A protein surface that mixes oily side chains with charged ones poses an awkward problem: a binder has to shield the former from water without burying the latter unpartnered. The site considered here, on ribose-phosphate pyrophosphokinase (possibly a single domain of it), spreads such a mixture across helices and strands.

The target sequence is: MFELTYKDSYHVERTLKYEDYEALMLALSGCVTLPDTLYVTSLTFNGKEVYQGLVGDLYRFLSDTEFLHQN

The starting binder is a nanobody of 119 residues: QVQLVESGGGLVQPGGSLRLSCAASGFTDDFYTMYWVRQAPGKGPEWLSHMITGIGVIKYTDSVKGRFTISRDNAKNTLYLQMNSLKPDDTAVYYCVARPARDPSRYYWGQGTQVTVSS

In silico complex, binder last:
Amino acid sequence: MFELTYKDSYHVERTLKYEDYEALMLALSGCVTLPDTLYVTSLTFNGKEVYQGLVGDLYRFLSDTEFLHQN
Amino acid sequence: QVQLVESGGGLVQPGGSLRLSCAASGFTDDFYTMYWVRQAPGKGPEWLSHMITGIGVIKYTDSVKGRFTISRDNAKNTLYLQMNSLKPDDTAVYYCVARPARDPSRYYWGQGTQVTVSS
Repeated sequence: MFELTYKDSYHVERTLKYEDYEALMLALSGCVTLPDTLYVTSLTFNGKEVYQGLVGDLYRFLSDTEFLHQN
Repeated sequence: QVQLVESGGGLVQPGGSLRLSCAASGFTDDFYTMYWVRQAPGKGPEWLSHMITGIGVIKYTDSVKGRFTISRDNAKNTLYLQMNSLKPDDTAVYYCVARPARDPSRYYWGQGTQVTVSS
């Protein structure tokens, strides 16, 4: 269970929940769901803090796991 | 500062098994990707497997799936690669590599450990 907390463009803090890694990745890969420039103030996995930072950096970290892929 | 030290390489006959270890130290959080990468003579580096720490996501390249198993002892901060059914084509220097989530353009490499599969 992931819980992602961010501030939206109106400076309102919002929390989204994802059941597993696949659900989180689907949400991060959406064209308009979470813009890359939003700031994640907290991402927890099963209640443990694992990340703070930009949405775009989180997505790149989670999706670009085969650093030896040719461009 | 981050250090990665591989061990467990050696000479083994085809069909044999080895377990590689990677002792990790110097990380400030528990959210980074640990990789096993190998480089055979005259070839470029080949990604084999990785684990995202903190969330336990694991992936393998097709050529080792079912033969190699990545695991981690969290208490020792040690990553393992169990290699079974080894083939001569698995002969290479095996590296442990780490990539922090907070700076995903940075990669830390170990010194490598030699695995030789030969009769």

Residues are numbered sequentially along each chain, not by an antibody scheme. Every mutation is in the binder, whose binding loops are CDR1, CDR2 and CDR3, and each variant is compared with its parent sequence, the best design so far. All structures and outcomes come from computation, and none has been confirmed by experiment.

## Positions 33 and 99

Do p.Thr33Ile and p.Arg99Leu hurt or help binding? They help in the prediction, and both enter the parent sequence.

In CDR1, Thr33 only grazes target Phe61, whereas Ile33 rests against it and target Thr65. In CDR3, Leu99 gives up arginine's packing and backbone hydrogen bond with target Phe61 and lies against target Asp64. Binder Phe31 gains target Leu58, while binder Tyr35 and Tyr107 leave target Phe67. Better nonpolar cover from Ile33 may contribute, but neither mutation is tested alone.

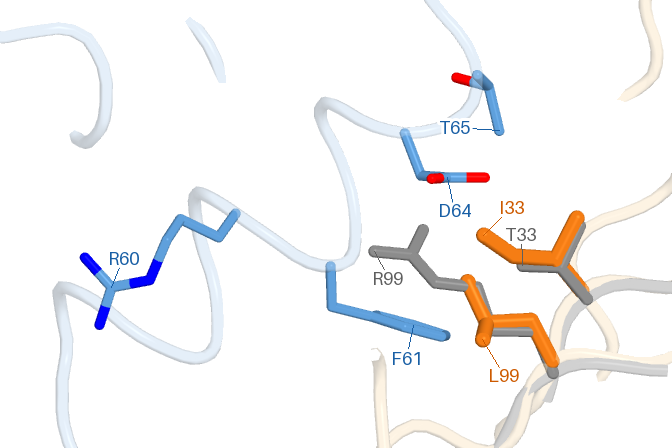
Mutations p.Arg99Leu and p.Thr33Ile, with old side chains in gray, new ones in orange, and target Arg60, Phe61, Asp64 and Thr65 in blue. Only one of the repeated predictions is pictured each time, with dashes for its possible hydrogen bonds; some don't hold up in repeat predictions, and the text doesn't count them.

## Positions 35 and 101

Do p.Tyr35His and p.Ala101Ile make this a weaker binder? Yes, it is predicted to be far weaker.

In the parent sequence, CDR1's Tyr35 hydrogen-bonds to target Asp64 and touches target Leu68, while CDR3's Ala101 sits against target Phe61. The variant cannot be placed reliably. Histidine may fall short of the aspartate, or isoleucine may crowd the phenyl ring.

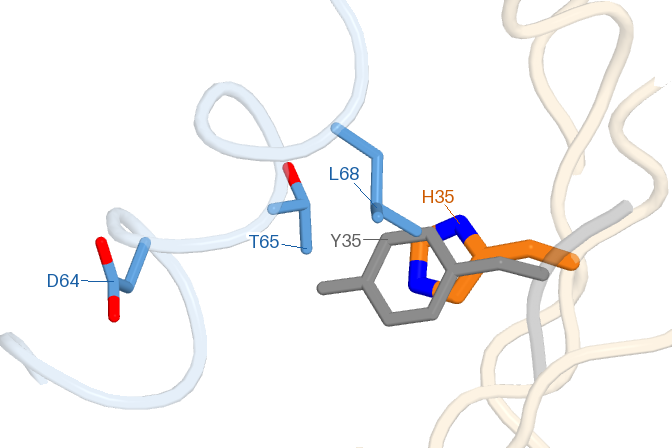
Mutation p.Tyr35His beside target Asp64, Thr65 and Leu68.

## Positions 35 and 54

Is binding worse or better with p.Tyr35Arg and p.Gly54Gln? Much worse, as modelled.

Arginine replaces the binder tyrosine that bonds to target Asp64, and glutamine adds bulk where CDR2's Gly54 skims target Phe45 and Val50. No dependable arrangement emerges, so the cause is uncertain, though a flexible cation may substitute poorly for a rigid ring.

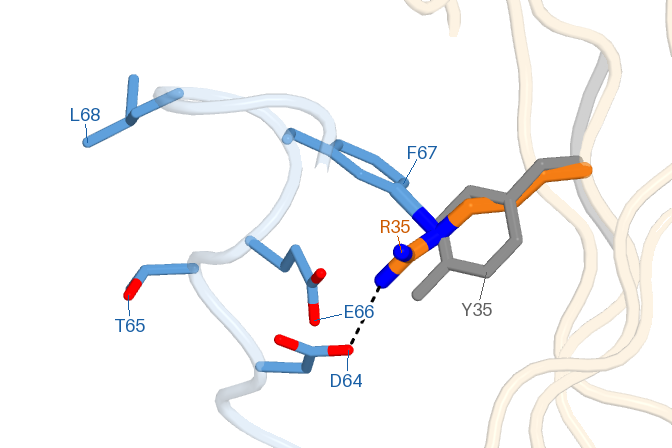
Mutation p.Tyr35Arg with target residues Asp64 through Leu68.

## Positions 30 and 99

Does the variant with p.Asp30Glu and p.Leu99Ile outperform the parent sequence? No, its computed binding falls far short.

Binder Asp30, in CDR1, forms a salt bridge with target Lys48, and binder Leu99 meets target Asp64. The replacements preserve chemistry but alter reach or branching. Shape may therefore matter, although there is no trustworthy structure to show how.

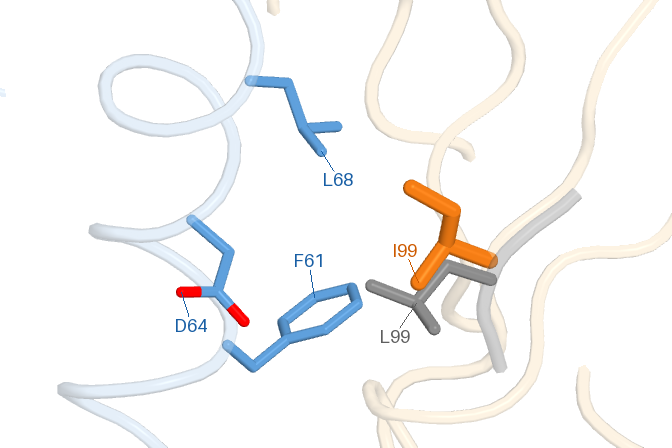
Mutation p.Leu99Ile near target Phe61, Asp64 and Leu68.

## Positions 57 and 104

Should p.Val57Ile and p.Pro104Arg go into affinity maturation? No, they are expected to undermine binding.

CDR2's Ile57 keeps valine's contact with target Tyr21. CDR3's Arg104 retains proline's contact with target Phe61 and adds a salt bridge to target Asp64, but also presses against target Arg60. Repulsion between the arginines could outweigh the new bridge.

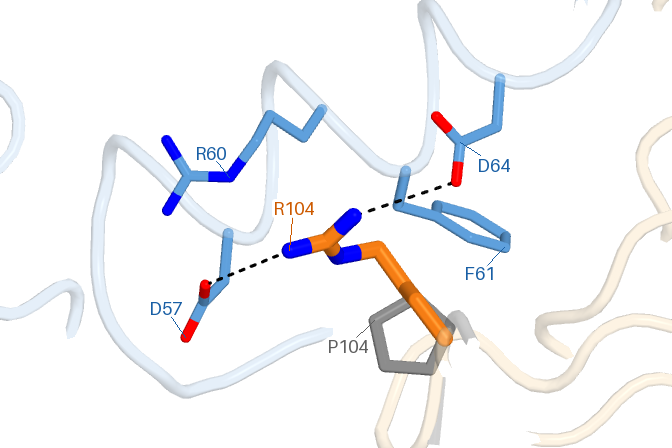
Mutation p.Pro104Arg among target Asp57, Arg60, Phe61 and Asp64.

## Positions 30 and 33

True or false: p.Asp30Asn and p.Ile33Val change binding very little? False, since predicted binding deteriorates sharply.

Asparagine removes the charge that pairs with target Lys48, and valine shortens the side chain covering target Phe61 and Thr65. Either could be costly, but the variant's placement is too uncertain to tell.

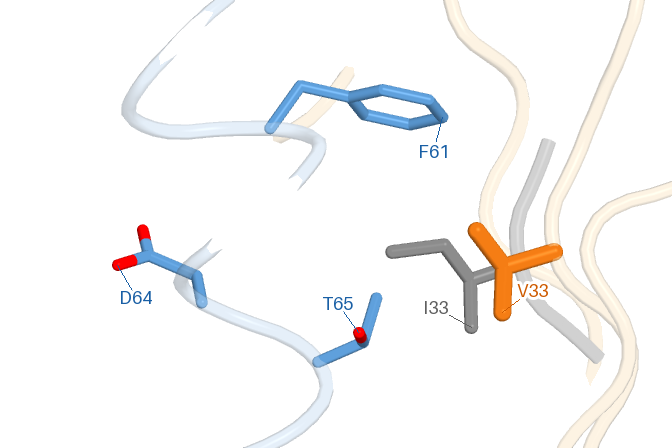
Mutation p.Ile33Val beside target Phe61, Asp64 and Thr65.

## Positions 50 and 57

Do p.His50Ser and p.Val57Pro hurt or help? They help modelled binding, and both are carried forward.

These CDR2 positions keep their partners, Ser50 against target Thr65 and Pro57 against target Tyr21. The gains lie elsewhere: binder Glu46 and the backbone of binder Trp47 engage target Asn71, and binder Leu99 reaches target Phe61. A smaller side chain and a stiffer loop may together let the surfaces settle closer.

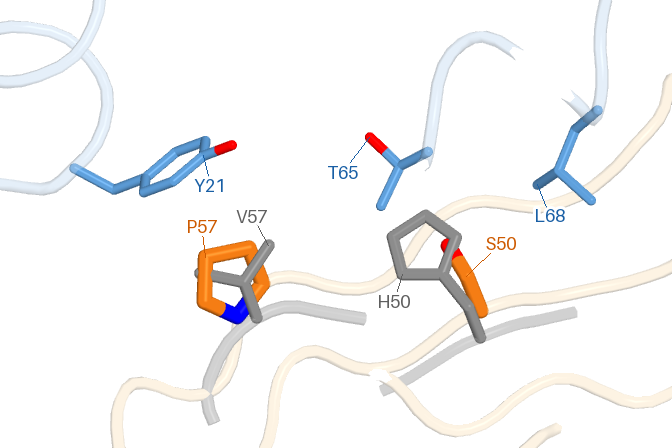
Mutations p.His50Ser and p.Val57Pro with target Tyr21, Thr65 and Leu68.

## Positions 33 and 100

Might p.Ile33Ser and p.Pro100Phe weaken the binder? Yes, weaker binding is predicted.

Binder Ser33 still touches target Phe61 and Thr65 but offers less nonpolar surface, and CDR3's Phe100, like proline, hardly reaches target Phe61. Despite some new contacts elsewhere, binder Phe31 and Ile52 lose target Leu58 and Leu62 respectively, suggesting a poorer hydrophobic fit.

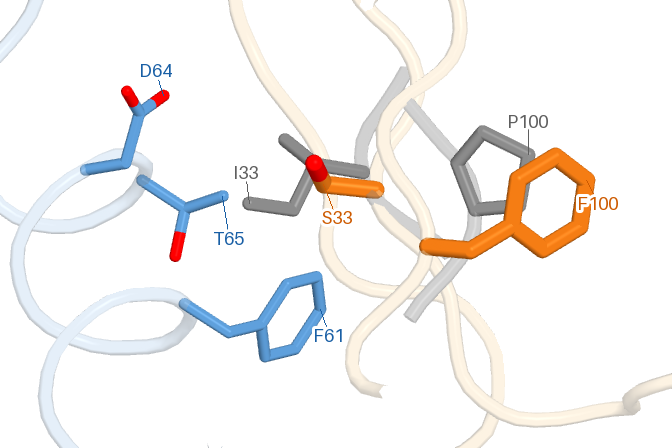
Mutations p.Ile33Ser and p.Pro100Phe near target Phe61, Asp64 and Thr65.

## Positions 99 and 104

Is binding worse or better with p.Leu99Arg and p.Pro104Gly? Far worse, by the computation.

The restored binder Arg99 only brushes target Phe61, where leucine lies against both that ring and target Asp64. Binder Gly104 loses proline's marginal contact. The nanobody shifts and gives up packing against target Leu58, Leu68 and Asn71, perhaps because CDR3 is now looser and less well anchored.

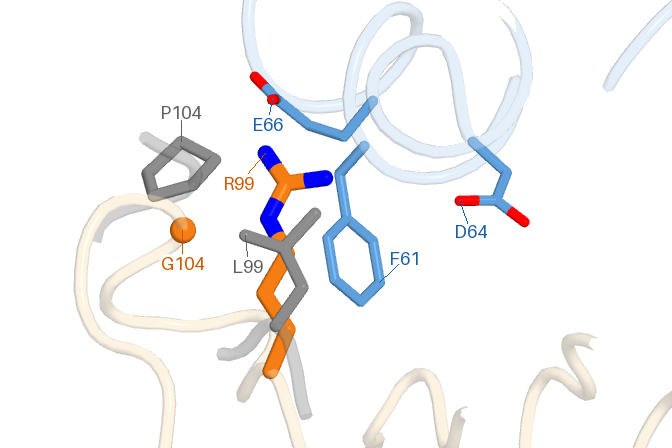
Mutations p.Leu99Arg and p.Pro104Gly with target Phe61, Asp64 and Glu66.

## Positions 31 and 55

Is it fair to say that p.Phe31Ile with p.Ile55Leu beats the parent sequence? No, it is predicted to underperform badly.

CDR1's Phe31 spans target Val50, Tyr51, Leu58, Phe61 and Leu62, of which isoleucine keeps only Val50 and Phe61. CDR2's Leu55 retains target Phe2, Tyr21 and Phe45, but the salt bridge to target Lys48 disappears. Losing the broad ring is a plausible cause, though it is not isolated.

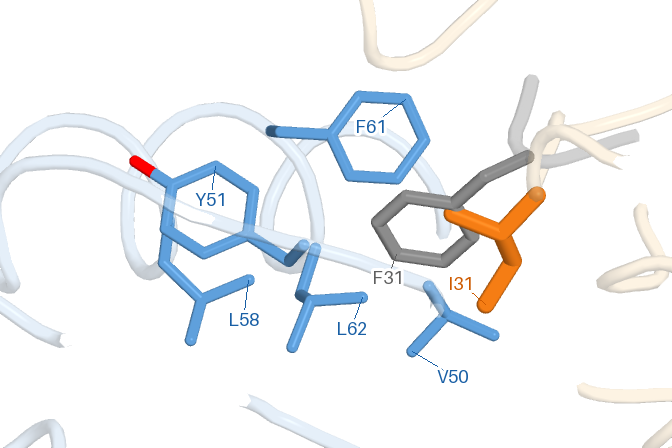
Mutation p.Phe31Ile among target Val50, Tyr51, Leu58, Phe61 and Leu62.

## Position 101

Does p.Ala101Met belong in affinity maturation? No, it severely undermines computed binding.

Methionine keeps alanine's contact with target Phe61 and adds target Tyr51. However, binder Asp30 loses its bridge to target Lys48, and binder Glu46 and Trp47 lose their hold on target Asn71. This lone mutation suggests that extra bulk here buys local contact at the expense of the wider fit.

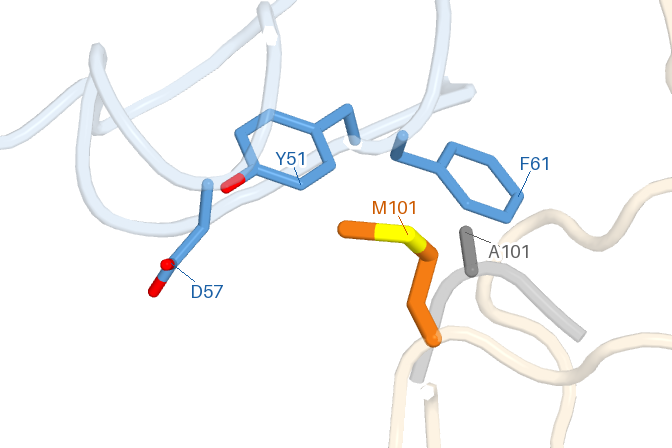
Mutation p.Ala101Met beside target Tyr51, Asp57 and Phe61.

## Positions 32 and 33

True or false: binding hardly changes with p.Tyr32Met and p.Ile33Val? False, as modelled binding drops steeply.

CDR1's Met32, like tyrosine, only skims target Phe61, and binder Val33 keeps isoleucine's partners, so the local contacts explain little. Farther away, the binder gains target His69, but its Phe31, Ile52 and Pro57 lose target Leu58, Leu62 and Tyr21 respectively.

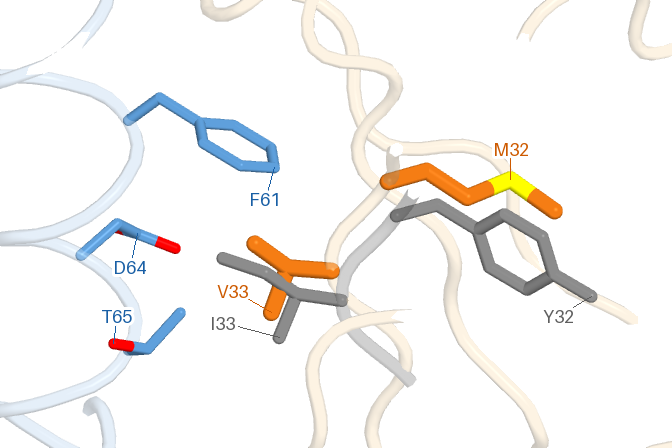
Mutations p.Ile33Val and p.Tyr32Met near target Phe61, Asp64 and Thr65.

## Positions 55 and 100

Do p.Ile55Leu and p.Pro100Tyr help or hurt? They hurt predicted binding greatly.

Binder Leu55 holds target Phe2 and Phe45 but loses target Tyr21, while binder Tyr100 remains as peripheral as proline. Packing against target Leu62 and Asn71 also suffers. Isoleucine's shape may suit this aromatic cluster better, although leucine keeps that tyrosine contact in the earlier variant and is never tested alone.

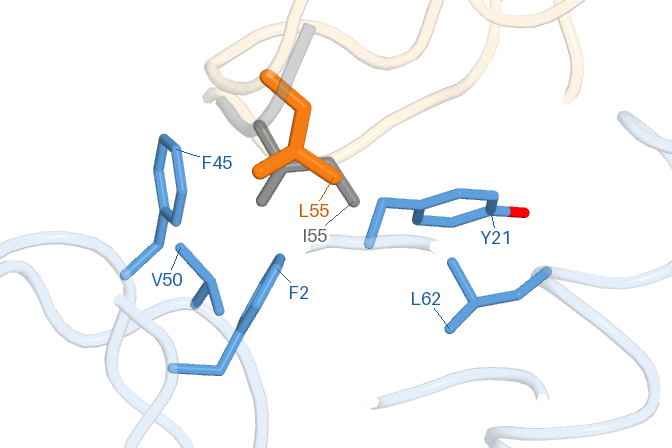
Mutation p.Ile55Leu among target Phe2, Tyr21, Phe45, Val50 and Leu62.

## Positions 59 and 100

Would p.Lys59Asn and p.Pro100Lys make a weaker binder? Yes, according to the prediction.

CDR2's Lys59 hydrogen-bonds to target Thr65 and pairs with target Glu66. Asparagine bonds to that threonine's backbone and touches target Phe67, but cannot form the salt bridge, which may explain the decline. Binder Lys100, still scarcely touching target Phe61, offers little in return.

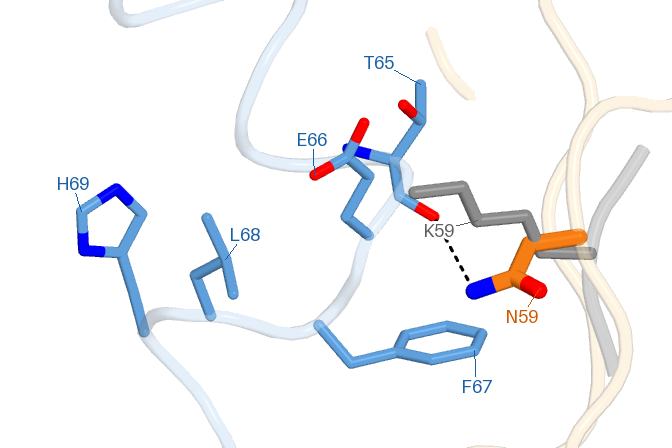
Mutation p.Lys59Asn with target residues Thr65 through His69.

## Position 54

Is binding worse or better with p.Gly54Leu? Better, as modelled, and the mutation joins the parent sequence.

Binder Gly54 only grazes target Phe45, whereas leucine settles against Val50 on a target strand. Covering that nonpolar side chain probably supplies the benefit, even though binder Phe31 loses target Leu58. Here the credit belongs to a single mutation.

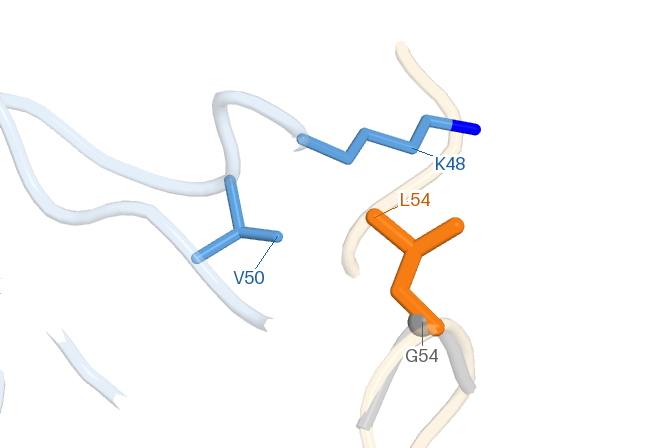
Mutation p.Gly54Leu beside target Lys48 and Val50.

## Positions 32 and 54

Does the variant with p.Tyr32Arg and p.Leu54Tyr outperform the parent sequence? No, its expected binding is far poorer.

Binder Arg32 stays at the fringe of target Phe61, while binder Tyr54 trades target Val50 for Phe45 and Lys48. The nanobody moves, and its Ile33 and Ser50 leave target Thr65. Tyrosine may be too large for leucine's place, though the added charge could also matter.

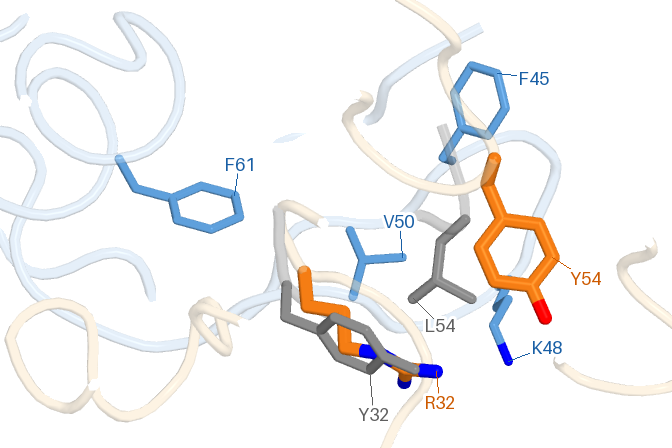
Mutations p.Leu54Tyr and p.Tyr32Arg with target Phe45, Lys48, Val50 and Phe61.

## Positions 59 and 107

Should p.Lys59Thr and p.Tyr107Trp advance to affinity maturation? No, they are predicted to weaken binding substantially.

Binder Thr59 stays against target Thr65 but lacks lysine's bridge to target Glu66. CDR3's Trp107 touches target Asp64 and His69 without tyrosine's hydrogen bond to the aspartate, and binder Tyr35 also loses a bond there. Depriving these acids of partners is a likely cost.

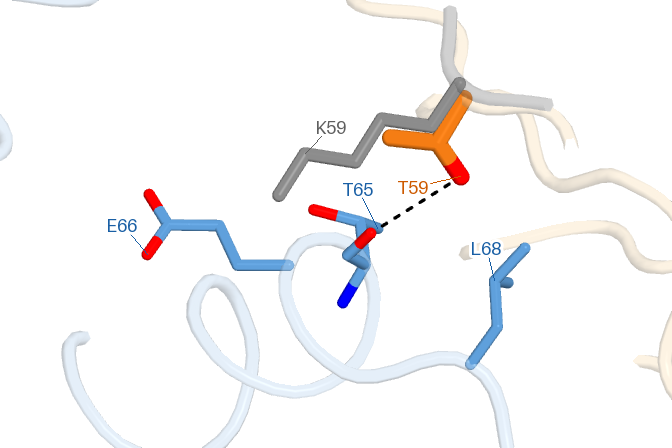
Mutation p.Lys59Thr near target Thr65, Glu66 and Leu68.

## Positions 35 and 99

True or false: p.Tyr35Asp and p.Leu99Gln leave binding much as it is? False, because computed binding deteriorates greatly.

No reliable complex emerges. Plausibly, aspartate repels target Asp64, to which binder Tyr35 hydrogen-bonds, while glutamine puts a polar group where binder Leu99 covers target Phe61.

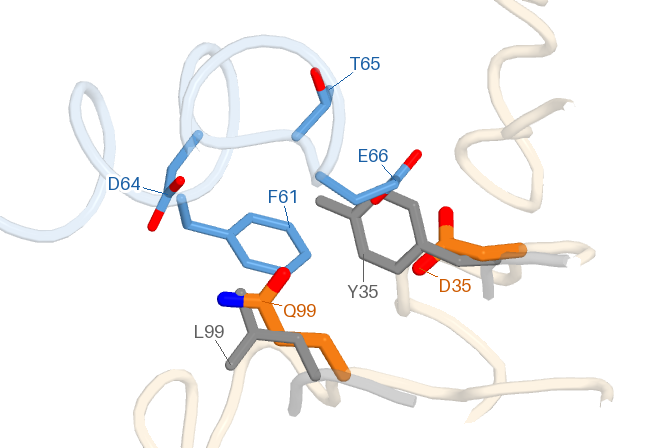
Mutations p.Leu99Gln and p.Tyr35Asp with target Phe61, Asp64, Thr65 and Glu66.

## Positions 33 and 52

Do p.Ile33Lys and p.Ile52Thr hurt or help? They hurt by a wide margin in the prediction.

Binder Lys33 keeps target Phe61 and makes a salt bridge to target Asp64, but loses isoleucine's contact with target Thr65. CDR2's Thr52 barely reaches target Tyr21, where isoleucine fits against target Tyr21, Leu62 and Thr65. The nanobody repositions, and its new polar contacts apparently cannot repay the lost packing.

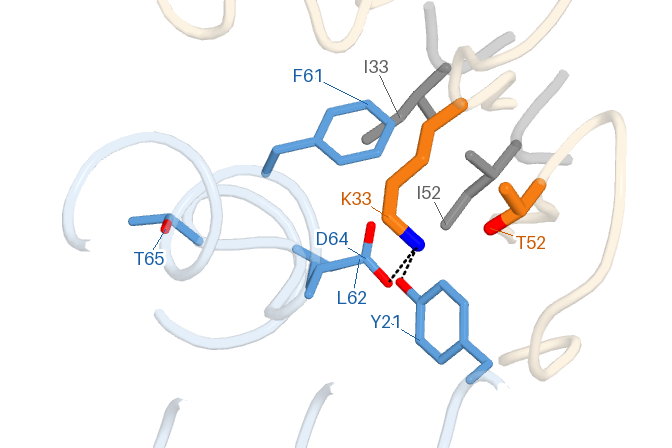
Mutations p.Ile33Lys and p.Ile52Thr among target Tyr21, Phe61, Leu62, Asp64 and Thr65.

## What the target asks for

The best design carries p.Thr33Ile, p.His50Ser, p.Gly54Leu, p.Val57Pro and p.Arg99Leu. It is predicted to bind far better than the start, with moderate confidence in the modelled interface.

Its sequence is: QVQLVESGGGLVQPGGSLRLSCAASGFTDDFYIMYWVRQAPGKGPEWLSSMITLIGPIKYTDSVKGRFTISRDNAKNTLYLQMNSLKPDDTAVYYCVALPARDPSRYYWGQGTQVTVSS

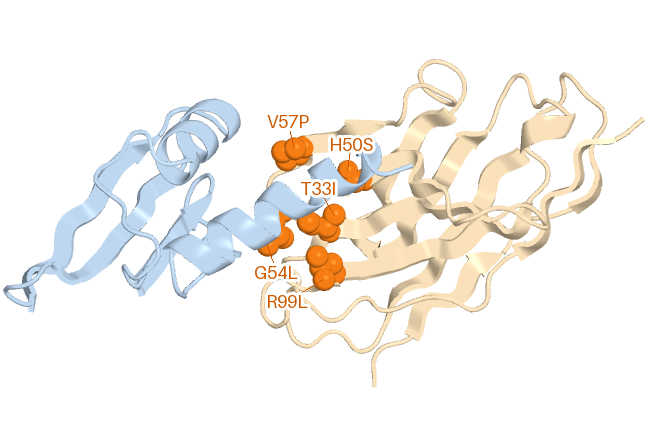
The whole final complex, with the target in pale blue, the binder in pale orange, and side chains that differ from the start as orange spheres.

The predictions favor a fitted nonpolar cover around target Phe61, built from the binder's aromatic Phe31, aliphatic Ile33 and Leu99, and compact Ala101 and Pro104. They also favor a nonpolar CDR2, with Ile52 and Pro57 against target Tyr21, Leu54 on target Val50, and Ile55 in the target's cluster of Phe2, Tyr21 and Phe45.

The preferred polar contacts are binder Tyr35 and Tyr107 donating hydrogen bonds to target Asp64, a positive binder Lys59 beside target Glu66, and a small binder Ser50 at target Thr65. Nanobody framework residues Glu46, Trp47 and Thr61 hold target Asn71.

The predictions argue against bulk at binder position 101 and, less directly because the mutations come in pairs, against smaller or polar replacements at 33 and 52, losing the rings at 31 and 35, or placing like charges near target Arg60 or Asp64. Changes at binder positions 32 and 100 add no firm contact. Throughout, a new contact is worth judging by what it costs the rest of the interface.